# Mutating a minibinder against an archaeal 4Fe-4S ferredoxin-type domain-containing protein

Target sequence: MSFIQRGYLEEDELPPKPSEERLKKRNVAYIECPQEIPCSPCVESCKYDAIEMKNINDTPKVDYEKCTGCMRCIKVCPGLAIFMLRLRNGRGYVTIAYEFLPTPKKGDTVTLLNRRGEVVGEGVVTWVLPPERNEKTALVTVEVDPALIYEVRAIKVNV

Starting binder (88 residues): QNFARAFEQFRERIIRRARENGSLPRQDVQIVLHEALKPFRDDLLEPEEKLGPKDRKKFRKKVDPEYSKIFIDFRHAFRDFIHEILEQ

Folding the sequences together gives this model.
């Protein structure tokens, strides 16, 4: 069964993980884009040459040591395939592009979802870039159990 | 249009996941993007291969405004689609 038929990534389709040491320094981009399509906004947005593609149809690859955590790539990905990950003070942080309304606010408790849309816990919103400042796409950072930074890929806002 | 066909092909799955999750699994969005961009895979490869590394970064912005518009149109169509199904 291909990714196109399943609608979610399997473990063996995920990119290599950044080191814990890198995760503890600052945000790092984790790109879950398995498709060989002519799409390059992530590469073009990066001022640090941290995202490479062999050709326009290649999947993007991140050099985690070059990544500064600036979030330019997550802001421009049309496939919403980029996540910022961080570990800090014994907690995990996942930043996602968020398309739904209402946009959550800092301090809100939200339901955490994995790649399959299954509930994996609750987390607290720690930062929001409002959609009016990012071409109608919000960025939302949630604080999570550090064991969940590779599981949490969506949120459900409780209203 | 390629976006309309792609959204229609996966409509039931997208609607179900959006309602269950309050957000899509990112993979469904990638599938729609794949179907919309797949027809253009080969059109860009040969011209890009003639460019040096710096010029490849700028290639899509300079050579084909249609491709830039495709990315913008996809994001807007996706938001409009999600807002439409949530209004129900």
């Amino acid at each position: 069964m291909s990714f196109i038929q399943r609608g979610y990534l399997e473990e063996d389709e995920l990119p290599p993980k950044p080191s814990e040491e890198r995760l503890k320094k600052r945000n790092v981009a984790y790109i879950e884009c398995p498709q060989e399509i002519p799409c390059s906004p992530c590469v073009e947005s990066c001022k640090y040459d941290a995202i490479e593609m062999k050709n326009i149809n290649d999947t993007p690859k991140v050099d985690y040591e070059k990544c500064t955590g600036c979030m330019r790539c997550i802001k421009v990905c049309p496939g919403l395939a980029i996540f910022m990950l961080r570990l800090r003070n014994g907690r995990g942080y996942v930043t996602i592009a968020y398309e739904f309304l209402p946009t959550p606010k800092k301090g809100d408790t939200v339901t955490l979802l994995n790649r399959r849309g299954e509930v994996v816990g609750e987390g607290v919103v720690t930062w929001v870039l409002p959609p009016e400042r990012n071409e109608k796409t919000a960025l939302v950072t949630v604080e999570v159990d550090p064991a969940l930074i590779y599981e949490v890929r969506a949120i459900k806002v409780n209203v | 249009q390629n976006f309309a066909r792609a959204f229609e092909q996966f409509r039931e799955r997208i609607i179900r996941r959006a309602r269950e999750n309050g957000s899509l699994p990112r993979q469904d969005v990638q599938i729609v993007l794949h179907e919309a961009l797949k027809p253009f895979r080969d059109d860009l490869l040969e011209p890009e291969e003639k460019l040096g590394p710096k010029d490849r970064k700028k290639f899509r912005k300079k050579v084909d405004p249609e491709y830039s518009k495709i990315f913008i149109d996809f994001r807007h169509a996706f938001r409009d689609f999600i807002h439409e199904i949530l209004e129900q």

The site lay mostly on the target's loops. It included the N-terminal stretch from Phe3 to Leu9, the segment from Glu32 to Pro41, a nonpolar patch from Pro78 to Leu80, and the loop carrying Glu99, Phe100 and Leu101. Every structure and binding outcome here came from computational prediction, not measurement.

## 1. N21R

With N21R, in binder helix 1, predicted affinity rose, and this design became the running best. Arg21 lay against target Gly117, perhaps helped by its longer reach. The starting binder could not be placed reliably on the target, so there were no Asn21 contacts to compare.

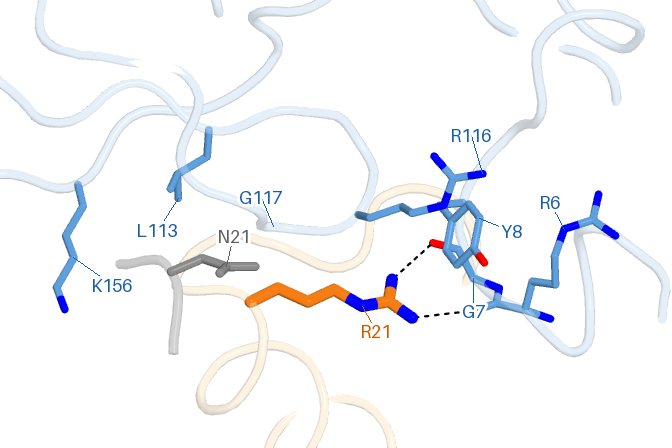
N21R near target Gly7, Tyr8, Arg116 and Gly117, with the old side chain in gray, the new one in orange and target residues in blue. In every panel, a dashed line is a polar contact in that particular model; some don't hold up in repeat predictions, and the text doesn't count them.

## 2. I31N

I31N, in helix 2, made the modelled interaction far stronger and was carried forward. Ile31 had simply rested against target Ile4. Asn31 kept that contact and added hydrogen bonds to the Ile4 backbone and target Gln35. An amide probably suited this spot because it could pair with polar groups that a hydrocarbon could not.

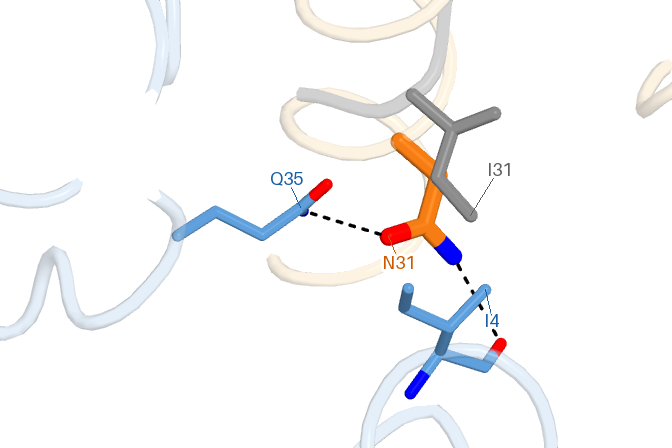
I31N with target Ile4 and Gln35.

## 3. Y67Q

Y67Q, in helix 4, was predicted to be deleterious and was dropped. Tyr67 had only grazed target Pro38 and Ile56, and Gln67 made no lasting contact. Binder Arg41 and Leu45 also lost contacts with target Asn57 and Asn55, so the ring may have helped position that part of the binder.

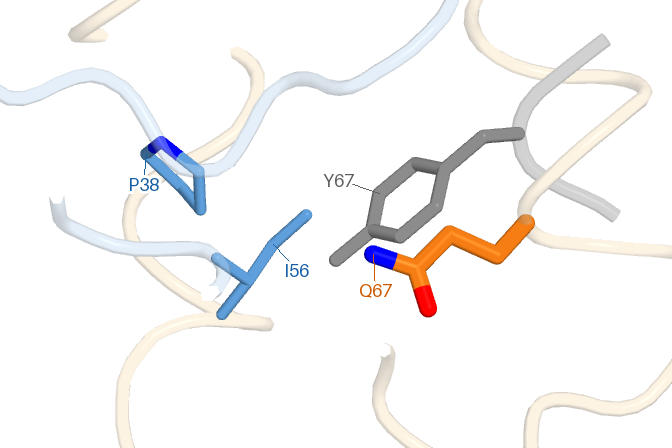
Y67Q beside target Pro38 and Ile56.

## 4. L24I

The loop mutation L24I left predicted affinity about the same, and the running best stood. Both isomers packed against target Glu99 and Phe100, suggesting that either branching pattern fitted there.

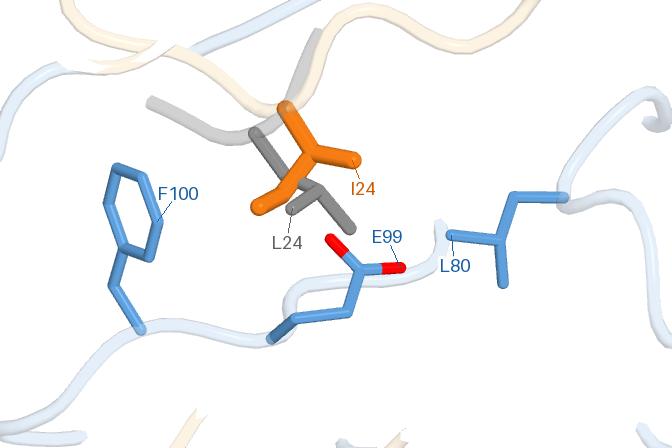
L24I with target Leu80, Glu99 and Phe100.

## 5. L86Q

L86Q, near the end of helix 4, was predicted to be neutral and was not adopted. Like leucine, Gln86 lay against target Phe100 and Leu101, and it added a hydrogen bond to the Leu101 backbone. Any gain may have been offset as binder Phe78 lost contact with target Leu80 and Glu99.

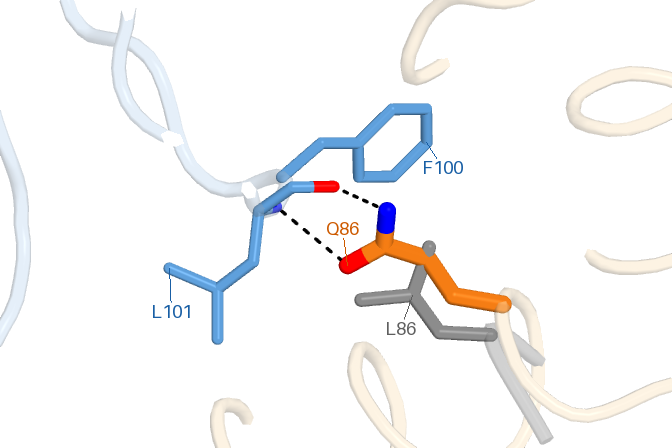
L86Q next to target Phe100 and Leu101.

## 6. L24M

Predicted affinity fell with L24M, so leucine stayed. Met24 retained the contacts with target Glu99 and Phe100 and also reached Leu80. However, binder Arg79 lost its hydrogen bond to the target Glu135 backbone, and binder Leu86 left target Leu101. The longer side chain may have shifted how helix 4 sat.

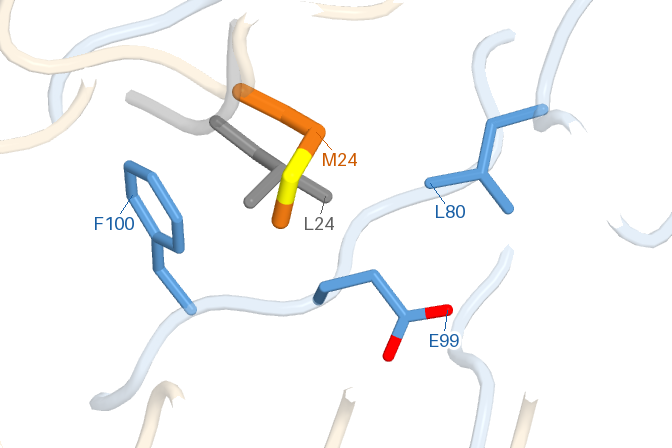
L24M among target Leu80, Glu99 and Phe100.

## 7. V29S

The modelled interaction got far weaker with V29S, in helix 2, and the design was set aside. Val29 had packed against target Gly79, which Ser29 hardly reached. Glycine leaves room for a partner's side chain, and a small polar serine probably filled this nonpolar space poorly.

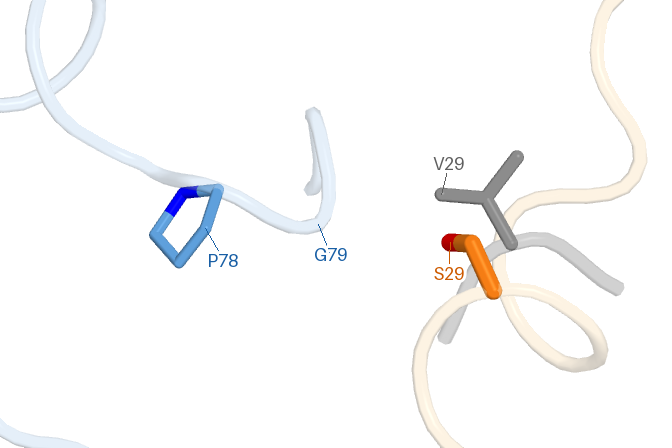
V29S facing target Pro78 and Gly79.

## 8. E8D, H34Y and F40E

Together, E8D in helix 1 and H34Y and F40E in helix 2 were predicted to be strongly deleterious, and none was kept. Position 8 had no stable target contact in either form. Tyr34 still lay against target Gln35 and Ile37 but lacked histidine's hydrogen bond to Gln35, while Glu40 gave up phenylalanine's faint contact with target Pro38. No single mutation could be blamed, especially as the His34 bond had also vanished in the neutral designs 4 and 5.

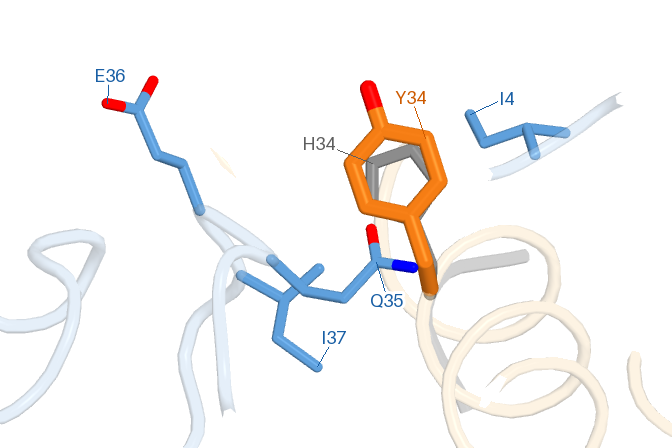
H34Y with target Ile4, Gln35, Glu36 and Ile37.

## 9. R21F, R60E and K61R

Combining R21F with the helix 3 mutations R60E and K61R lowered predicted affinity, leaving the running best unchanged. Phe21 kept arginine's contact with target Gly117 but not Arg116. Arg60 had touched target Met53 and bonded to its backbone, whereas Glu60 bonded to target Ser40 and sat close to Glu44. Arg61 formed a salt bridge with that same glutamate, which Lys61 had only brushed. Charge repulsion at position 60 or lost packing at 21 may have outweighed the bridge, but the effects were not separated.

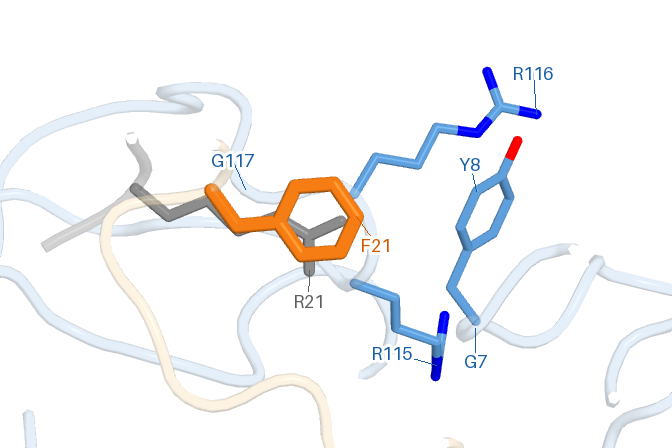
R21F near target Gly7, Tyr8, Arg116 and Gly117.

## 10. F71V

F71V, in helix 4, weakened the modelled interaction and was discarded. Phe71 had spanned target Cys39, Pro41 and Pro78, while Val71 reached only the prolines. The broad ring probably covered this nonpolar surface more fully.

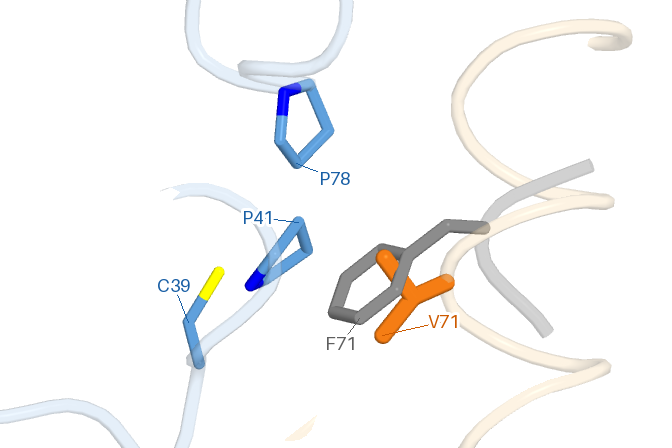
F71V with target Cys39, Pro41 and Pro78.

## 11. R26Y

Predicted affinity fell sharply with R26Y, at the start of helix 2, so arginine was retained. Arg26 had hydrogen-bonded to the backbones of target Leu80, Ala97 and Arg153 and touched Phe83. Tyr26 instead bonded to target Glu32 and packed against it, Leu80, Ala81 and Phe83. The extra packing apparently could not replace a guanidinium group donating hydrogen bonds to backbone carbonyls.

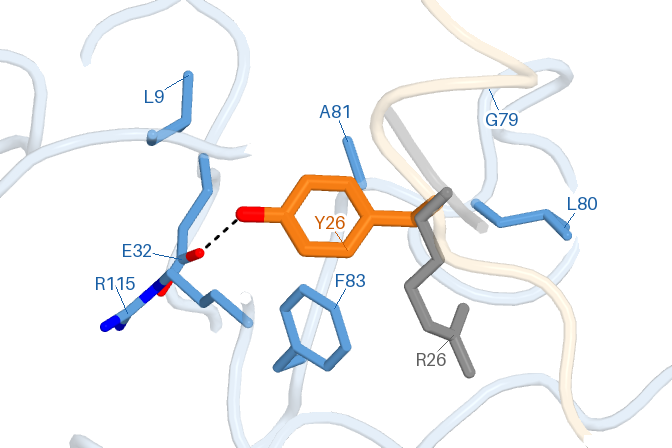
R26Y among target Glu32, Leu80, Ala81 and Phe83.

## 12. L24I, V29I and L86Q

The combination of L24I, V29I and L86Q was predicted to be beneficial and became the running best. Ile29 extended valine's contact with target Gly79 to Leu80. Ile24 kept leucine's packing and bonded to target Glu99 through its own backbone, while Gln86 touched target Phe100 and traded packing against Leu101 for a bond to its backbone. L24I and L86Q had each been neutral alone, which pointed to V29I, although a joint effect remained possible.

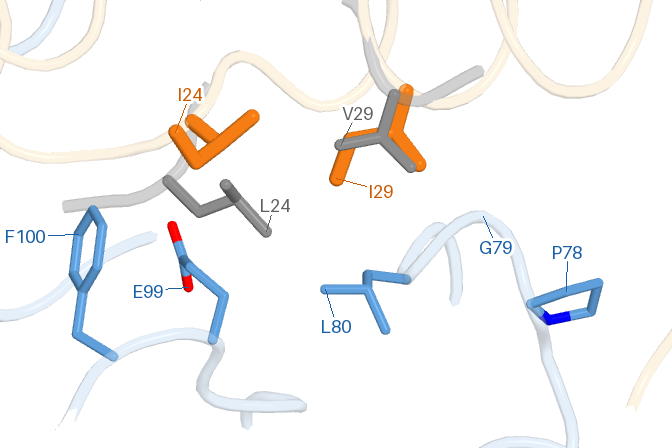
L24I and V29I with target Pro78, Gly79, Leu80, Glu99 and Phe100.

## 13. I29V

The reversion I29V made the modelled interaction weaker, and Ile29 stayed. Val29 lost target Leu80 and only skimmed Pro78 and Gly79. Target Glu99 also lost its hydrogen bond with binder Ile24 and its salt bridge with binder Arg26. This design isolated the value of isoleucine's extra carbon, which probably filled the patch and steadied neighbouring contacts.

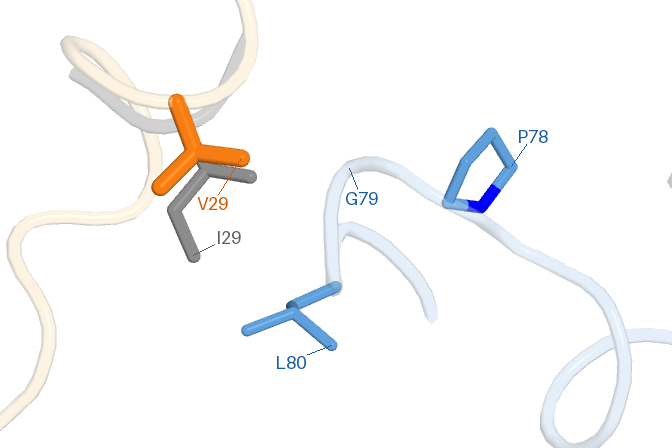
I29V beside target Pro78, Gly79 and Leu80.

## 14. I24Y, Q27F and K61Y

With I24Y, Q27F and K61Y together, predicted affinity fell steeply, and the running best held. Tyr24 kept target Phe100 but lost Glu99, whose salt bridge with binder Arg26 also disappeared. Phe27, in helix 2, preserved glutamine's packing but not the hydrogen bonds to target Gly7 and Gln35. Tyr61 reached target Ser40 and Ile56, where Lys61 had made no persistent contact. The lost polar contacts were a plausible cause, though each mutation's share was unknown.

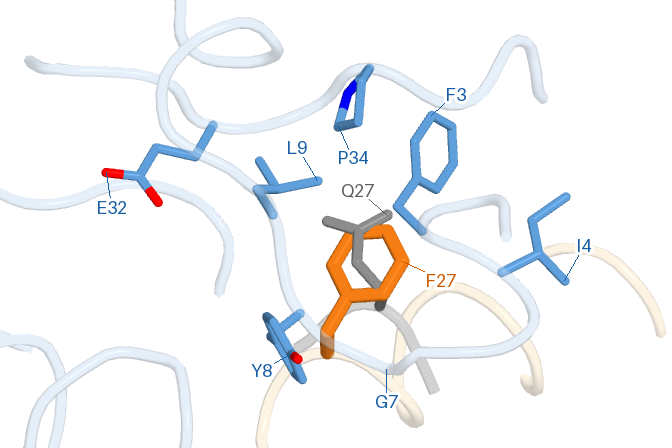
Q27F among target Phe3, Gly7, Tyr8, Leu9 and Pro34.

## 15. Q27I

Q27I was predicted to be neutral, so the running best kept glutamine. Ile27 still packed against target Phe3, Gly7, Leu9 and Pro34, and its backbone still bonded to target Gln35. It lost the Tyr8 contact, the backbone bond with Gly7 and the side-chain bond to Gln35, which suggested that these were dispensable when an aliphatic side chain filled the space.

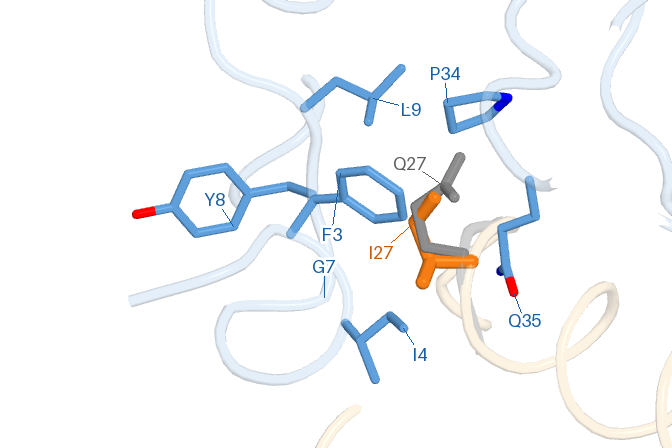
Q27I with target Phe3, Gly7, Leu9, Pro34 and Gln35.

## The final design

Design 12 was the best overall. It carried N21R, L24I, V29I, I31N and L86Q, with a confidently modelled interface and a predicted affinity far above that of the starting binder.

Final sequence: QNFARAFEQFRERIIRRARERGSIPRQDIQNVLHEALKPFRDDLLEPEEKLGPKDRKKFRKKVDPEYSKIFIDFRHAFRDFIHEIQEQ

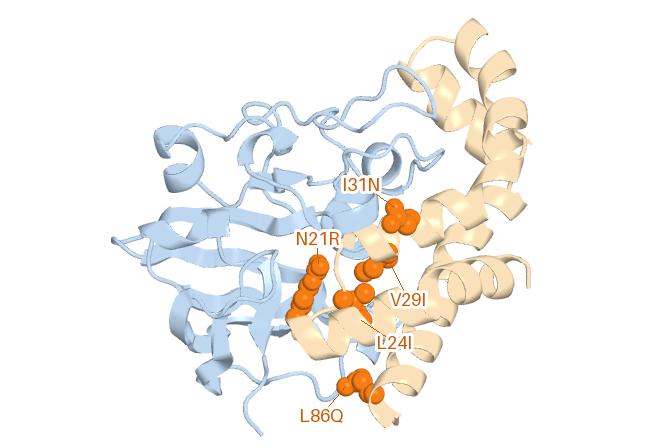
The whole final complex, with the target in pale blue, the binder in pale orange and side chains that differ from the start as orange spheres.

## What the target wants from a binder

The predictions favored an interface built around binder helix 2. It worked best with arginine at 26 to bond to the target's backbone and pair with Glu99, isoleucine at 29 to cover target Gly79 and Leu80, and asparagine at 31 to bond to target Ile4 and Gln35. Position 27 accepted glutamine or isoleucine.

Around this core, they favored arginine at binder position 21 and leucine or isoleucine at 24. In helix 4, aromatic rings were preferred at 67 and 71, while 86 took either leucine or glutamine.

The predictions argued against smaller side chains at 29, 67 and 71, methionine at 24, and tyrosine at 26. Aromatics at 21, 24 and 27 and an acid near target Glu44 appeared only in combinations that lowered predicted affinity, so the case against each was less certain.